# Reading a binding site on a glutamate synthase family protein

A methionine projects from a helix in the middle of this site, flanked by leucines and tyrosines, with charged residues farther out. It belongs to our target, an FMN-binding glutamate synthase family protein, here possibly a single domain.

Target: MSPWRMMNEWGVPRIELWTLLYQYLDKLVKKGKYIPDVAIASGITMEDQIFKGLALGAPYFKIVGMARAPLAAVMVGKTIGKTIDSDEIPVYIRRFGRTKSEIFVTATELQRKFGDKFDSIPTSAIGLYTYMKRLEQGLKQLMCGARKFALEYITRDDIASLTRKLAEISGIRYIMDCDKEEAEKILDD

Starting binder, a 67-residue miniprotein: GYYLFVSDLGDFVILALIDDDDVSRLFFAVFPKSDLPRIRRDVLRDFGLSPDDFFEFDDDDIIFPRN

Predicted starting complex, target first:
């Protein structure tokens, strides 16, 4: 799934809503008002969506909540556990192995830490942990690529709008306008 | 039972909490590491959990002898 496709899947009303929230929070801060911790959620499944959401509302969006993708990972882990117990392992799982310790990529790590207690960890929890570690790796790669090593350092300038309409709605610069300025900065190094 | 995961990504964390008996009771979020003590406390309070009510995974406690 490409990052540009995911932006389109969010749709204009969501970007519009989050932009209005950003603008409202910005007005409150400029008036010296307290703002609450702001969490964004809804339809976030991948690390690039996390980064884009934080950047769109920077510096006020600080928390990214997720539900559907983590829940899907839990349910897949639960299904794998039932499949192992029934000894009816589908072809798409069988290539990874037949047991809890063979199927989950994180199993070796968890076995080393927990020893005998690993057997008591339900496959639902292992599925979620595996998703979390995959997301962690993707986030590390994105943050390193953007030369940002803390969430507080992400700015609205770290993303660009793919169309002039999105630039108008969001206040995020159109990508062709951003590329000219950034190329000039790199050449001046 | 309840399972709490913390992934330490340097300046931010992923916190996940699941009741494996009722998966609709799930918390999953990414936020600055400096907020972890407060958000973890608030999540545990909202779930009605004391320290003995869950199994916790913490990346800072994980030892990887040869990965």
């Amino acid at each position: 799934m490409s990052p540009w496709r995911m932006m389109n899947e969010w749709g204009v009303p969501r970007i519009e809503l989050w932009t209005l929230l950003y603008q409202y929070l910005d007005k409150l801060v400029k008036k010296g008002k307290y703002i609450p911790d702001v969490a964004i959620a809804s339809g976030i499944t991948m690390e690039d969506q996390i980064f884009k959401g934080l950047a769109l509302g920077a510096p006020y969006f600080k928390i990214v909540g997720m539900a559907r993708a983590p829940l899907a990972a839990v349910m897949v882990g639960k299904t794998i556990g039932k499949t192992i117990d029934s000894d009816e392992i589908p072809v798409y799982i069988r290539r990874f192995g037949r047991t809890k310790s063979e199927i989950f990529v994180t199993a070796t790590e968890l076995q080393r830490k927990f020893g005998d207690k690993f057997d008591s960890i339900p496959t639902s929890a292992i599925g979620l942990y595996t998703y979390m570690k995959r997301l962690e790796q993707g986030l590390k790669q994105l943050m390193c690529g953007a030369r940002k090593f803390a969430l507080e350092y992400i700015t609205r300038d770290d993303i660009a709008s793919l169309t002039r309409k999105l630039a108008e709605i969001s206040g995020i610069r159109y990508i062709m306008d951003c590329d000219k300025e950034e190329a000039e900065k790199i050449l001046d190094d | 039972g309840y399972y709490l995961f913390v992934s330490d990504l340097g300046d931010f964390v992923i916190l996940a909490l699941i009741d494996d008996d009722d998966v609709s009771r799930l918390f999953f979020a990414v936020f600055p590491k400096s907020d972890l003590p407060r958000i973890r406390r608030d999540v545990l309070r909202d779930f009605g959990l004391s320290p003995d009510d869950f199994f916790e995974f913490d990346d800072d406690d994980i030892i990887f002898p040869r990965n």

Every structure and binding effect described here is computed, and none is measured.

That methionine is the target's M132. The binder's strands cover it and the neighbouring helices, while the backbone of binder strand 3 pairs with target V64 and M66. Each variant makes swaps in the current lead, initially the starting binder, and is compared with it.

## 1. Position 12

What does F12→W, a larger ring in a binder loop, do? Predicted binding is stronger, and this variant becomes the current lead.

Phenylalanine lies against the target's L139, M143 and L151. Tryptophan keeps L151 but trades the others for L54 and K62. The larger ring may suit this greasy region, although contacts also come and go elsewhere, leaving the cause uncertain.

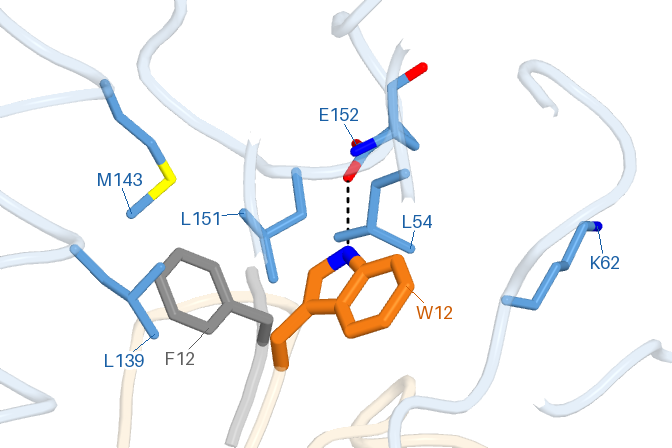
F12→W near target L54, K62, L139, M143 and L151, with the old side chain gray, the new one orange and target residues blue. These views use one predicted model apiece and draw its polar contacts as dashes; the text counts only contacts that most of the models share.

## 2. Positions 7, 9 and 31

How does S7→L + L9→T + F31→L fare? It is expected to enhance affinity greatly, and all three swaps are carried forward.

On strand 1, serine touches target M132 and hydrogen-bonds to E136. Leucine gives up that bond but reaches Y129 and K133 too, plausibly burying more of the helix. In the adjoining loop, T9 keeps target E136 and K140 while releasing L139, and L31 on strand 3 still meets target I63. The pose also shifts, so no single swap can claim the gain.

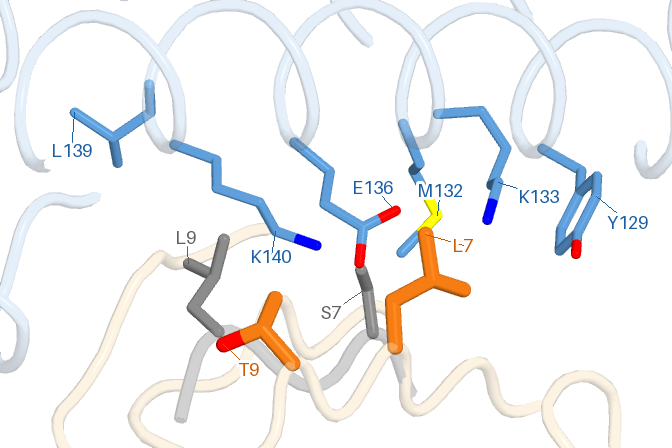
S7→L and L9→T beside target Y129, M132, K133, E136, L139 and K140.

## 3. Positions 28, 32 and 64

What follows from F28→L + P32→K + F64→Y? The variant is far less likely to bind, by the model.

Binder F28, on strand 3, sits among target M66, P70, L128, Y131, M132 and L135. Leucine preserves the backbone pairing but loses L128, M132 and L135, suggesting an underfilled pocket. In the loops, K32 only grazes target L151 and E152, where proline rests, and Y64 lets go of target F114 and I121. Each loss could contribute.

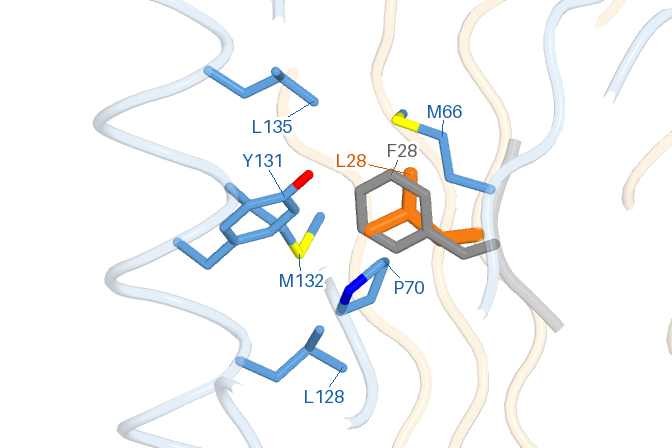
F28→L among target M66, P70, L128, Y131, M132 and L135.

## 4. Positions 24, 34 and 39

Does S24→L + S34→M + I39→V help or hurt? It is expected to hurt.

Loop residue L24 settles on target P70 and L71, where serine hardly reaches, but neighbouring V23 loses target V74 and K78. On the binder's helix, M34 finds no lasting partner and the shorter V39 leaves target I63. The new hydrophobic contact apparently cannot offset the losses.

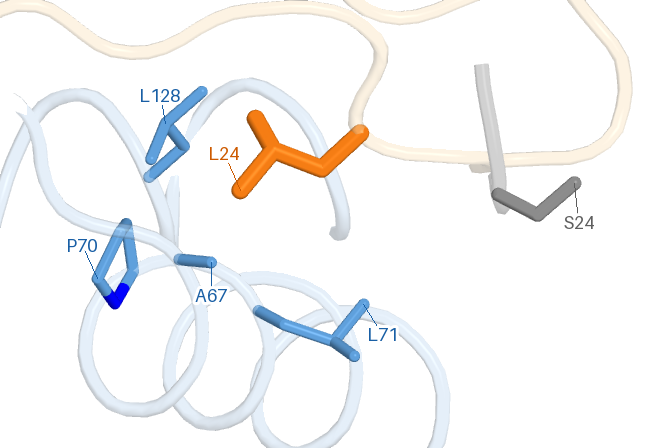
S24→L near target P70 and L71, with the old binder laid onto the new pose.

## 5. Position 12

What happens with W12→F alone? Predicted binding is weaker, so tryptophan stays.

In the present pose, both rings touch target E136, L139, K140, M143 and L151, so the partner list explains little. Elsewhere, binder T9 gains a backbone hydrogen bond, while binder L7, D11 and F64 lose target Y129, A150 and F114, respectively. Ring size may influence how the rest of the binder sits.

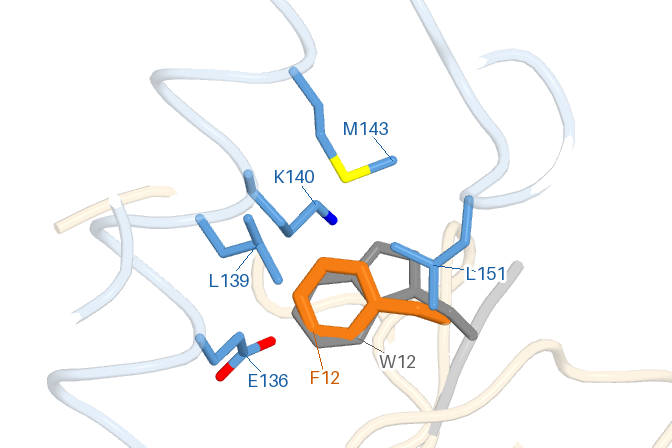
W12→F against target E136, L139, K140, M143 and L151.

## 6. Positions 12, 18 and 20

And W12→S + I18→D + D20→Y? This variant is far inferior by the score, and the model cannot place it reliably.

Only the old contacts can guide us. Serine removes the ring beside target L139 and M143. Aspartate puts charge on strand 2, where isoleucine meets target V74, A125 and L128. Tyrosine cannot supply loop residue D20's salt bridge to target K78. Any of these could be costly.

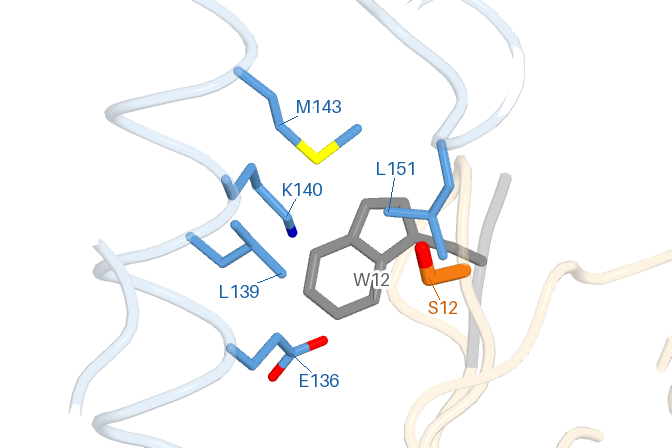
W12→S near target L139, M143 and L151, with the variant laid onto the earlier pose.

## 7. Positions 28, 32 and 60

Where does F28→L + P32→F + D60→S leave us? It is expected to reduce affinity sharply.

L28 keeps target M132 this time but again misses L128 and L135. F32 retains proline's partners and adds target K62, while S60 loses the loop's contact with target F114. Two large drops now share F28→L, which points to the missing ring without isolating it.

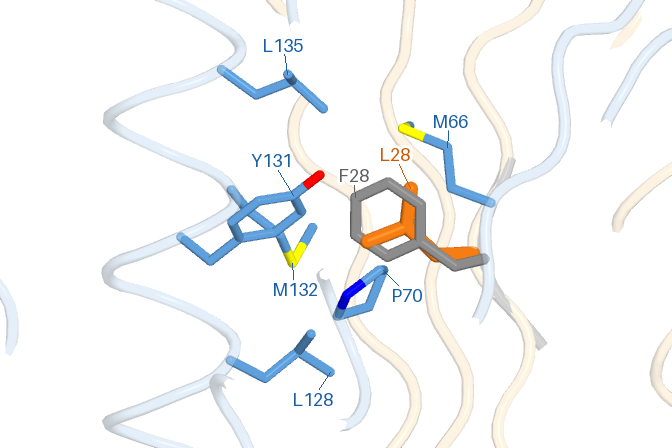
F28→L beside target M66, L128, Y131, M132 and L135.

## 8. Positions 20, 39 and 61

What comes of D20→E + I39→V + D61→N? The model rates this variant less likely to bind.

Glutamate keeps the charge and the hydrogen bond to target S124, yet both the salt bridge and the backbone bond to K78 disappear. Length may matter as much as charge here. Loop residue N61 still bonds to target Y129 and avoids repulsion from E109, but forfeits a salt bridge to K113. V39 scarcely reaches target I63.

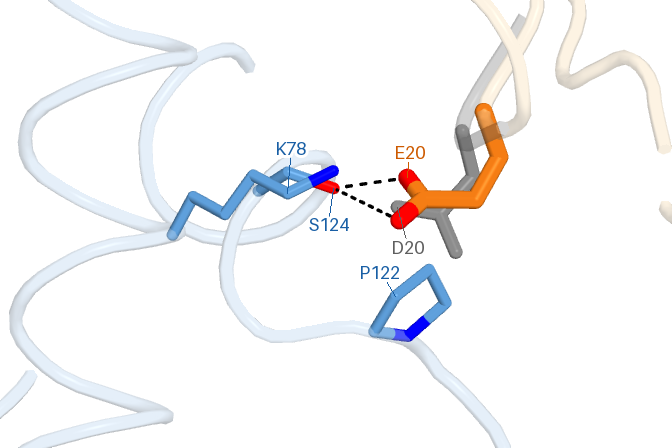
D20→E near target K78, P122 and S124.

## 9. Positions 3, 35 and 62

What is the effect of Y3→F + D35→Y + I62→A? Predicted binding is about the same, and the current lead stands.

On strand 1, F3 adds target A125 to P122. On the helix, Y35 replaces an acid near target D37 with a hydrogen bond to it, and also lies against K62 and I63. But trimming binder loop residue I62 abandons target F114, I121 and Y129. Gains and losses may cancel.

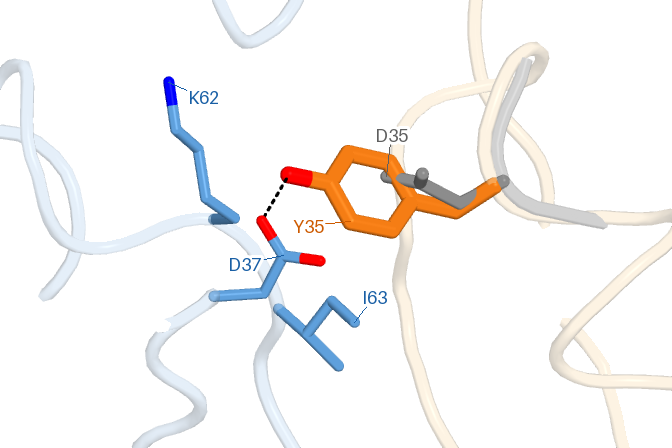
D35→Y beside target D37, K62 and I63.

## 10. Positions 20, 26 and 62

How does the binder take D20→Q + L26→W + I62→D? Predicted binding is much weaker, and no trustworthy pose emerges.

Glutamine lacks the charge that pairs with target K78. On strand 3, tryptophan may crowd target P70 and L71, where leucine fits. Aspartate brings charge to the largely nonpolar patch of target F114, I121 and Y129. These explanations remain conjecture.

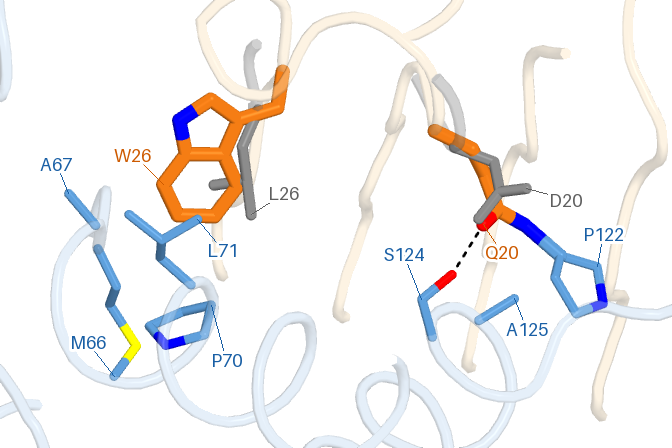
L26→W and D20→Q near target P70, L71, P122 and S124.

## 11. Positions 12, 18 and 35

What about W12→F + I18→F + D35→L? The combination is superior by the score and becomes the current lead.

F18 keeps isoleucine's target partners, V74, A125 and L128, and adds S124. L35 removes the like-charge pairing with target D37 and rests on D37 and I63. F12 touches the same residues as tryptophan. Since W12→F alone is expected to hurt, the gain probably comes from position 18, position 35 or both.

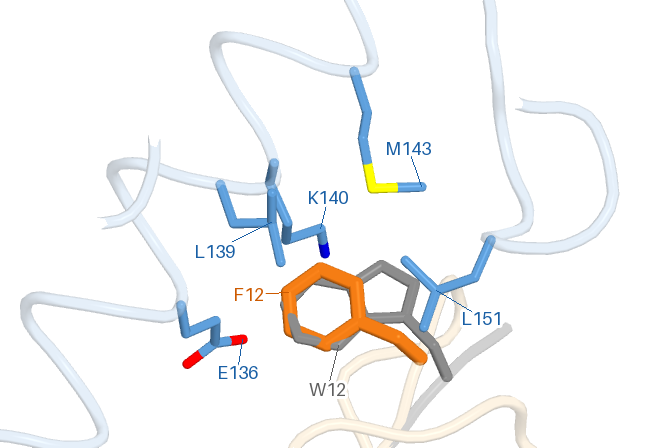
W12→F beside target E136, L139, K140, M143 and L151.

## 12. Position 12

What does F12→E do by itself? It is expected to hurt badly.

Glutamate hydrogen-bonds to the backbone of target L151 and E152 but leaves E136, L139, K140 and M143, and the pose moves. This lone swap suggests that new polar bonds cannot replace a ring covering that largely hydrophobic surface.

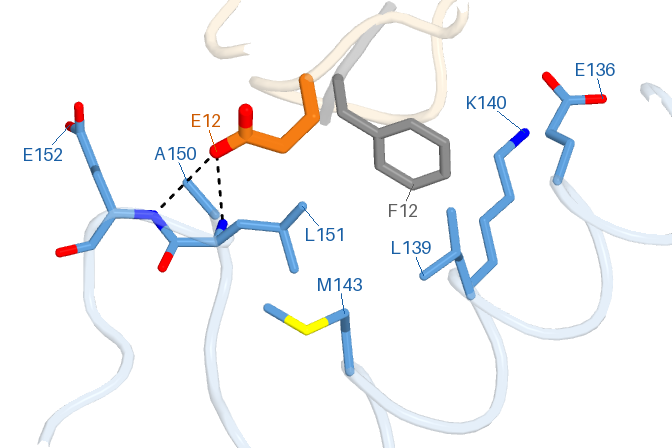
F12→E near target L139, M143, L151 and E152.

## 13. Positions 12, 28 and 38

How does F12→H + F28→E + R38→Y compare? It is far inferior by the score, with no dependable placement on the target.

Histidine is smaller and more polar than the ring it replaces. Glutamate would bury a charge in the pocket lined by target L128 and L135. Tyrosine removes the binder helix's salt bridge to target D37. Their separate effects are unknown.

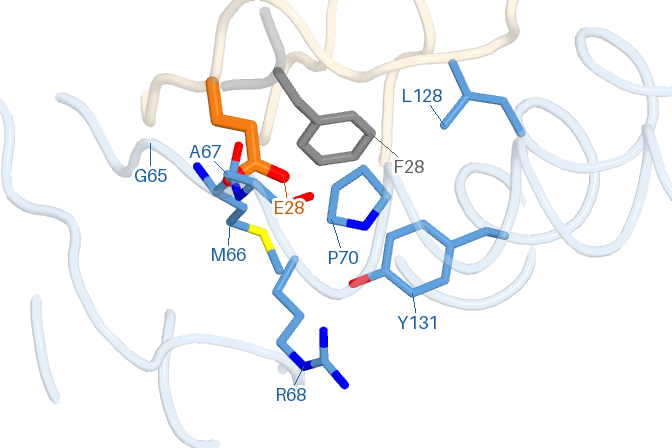
F28→E near target M66, P70, L128 and Y131, with the variant laid onto the earlier pose.

## 14. Position 32

Does P32→D change anything? Expected affinity is essentially unchanged, and proline stays.

Proline rests on target L151 and E152. Aspartate keeps L151 and hydrogen-bonds to the backbone of both, but brings its charge near E152, and a few contacts elsewhere lapse. These effects may balance. Unlike position 12, this loop site tolerates an acid.

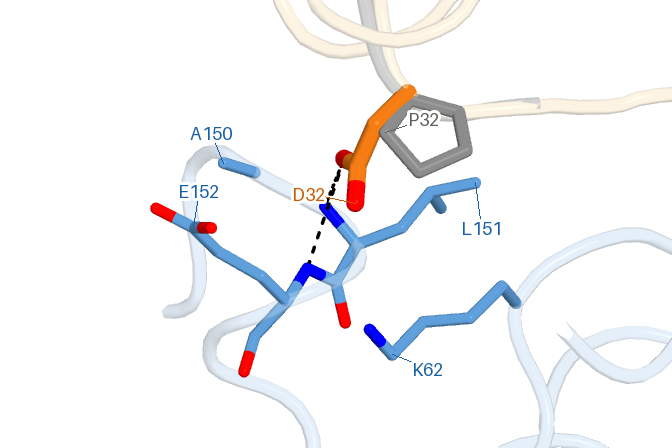
P32→D near target K62, L151 and E152.

## 15. Positions 9, 35 and 61

What results from T9→S + L35→D + D61→Y? The swaps are expected to reduce affinity.

S9 adds a hydrogen bond to target E136, but D35 gives up target I63 and again sets an acid beside D37. Y61 loses the bonds to target K113 and Y129 and only brushes F114. Binder E56 also loses its salt bridge to target K117. The losses plausibly outweigh the new bond.

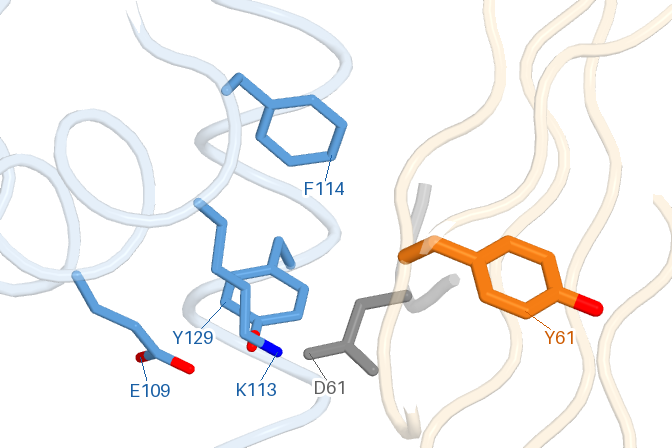
D61→Y near target E109, K113, F114 and Y129.

## What the predictions favor

The best design overall is variant 11, with a confidently modelled interface and far stronger predicted binding than the start. Its net changes are S7→L + L9→T + I18→F + F31→L + D35→L.

Final binder: GYYLFVLDTGDFVILALFDDDDVSRLFFAVLPKSLLPRIRRDVLRDFGLSPDDFFEFDDDDIIFPRN

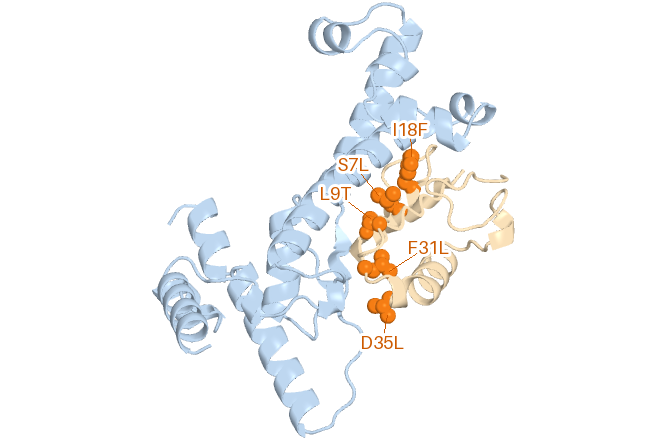
The final complex, with the target pale blue, the binder pale orange and side chains that differ from the start as orange spheres.

The predictions favor a binder that pairs strand 3 with target V64 and M66 and covers the helices with hydrophobic side chains. Binder position 12 wants a large aromatic against target L139, M143 and L151, the clearest lesson from single swaps. Grouped swaps support phenylalanine at 28 in the pocket by target M132 and L135, leucine at 7, phenylalanine at 18, and leucine at 35 with isoleucine at 39 against target I63.

Around the rim, they favor aspartates at binder positions 20 and 61, paired with target K78 and K113. They disfavor charge at 12, and probably also charge at 18 or 28, a smaller side chain at 28, and an acid facing target D37.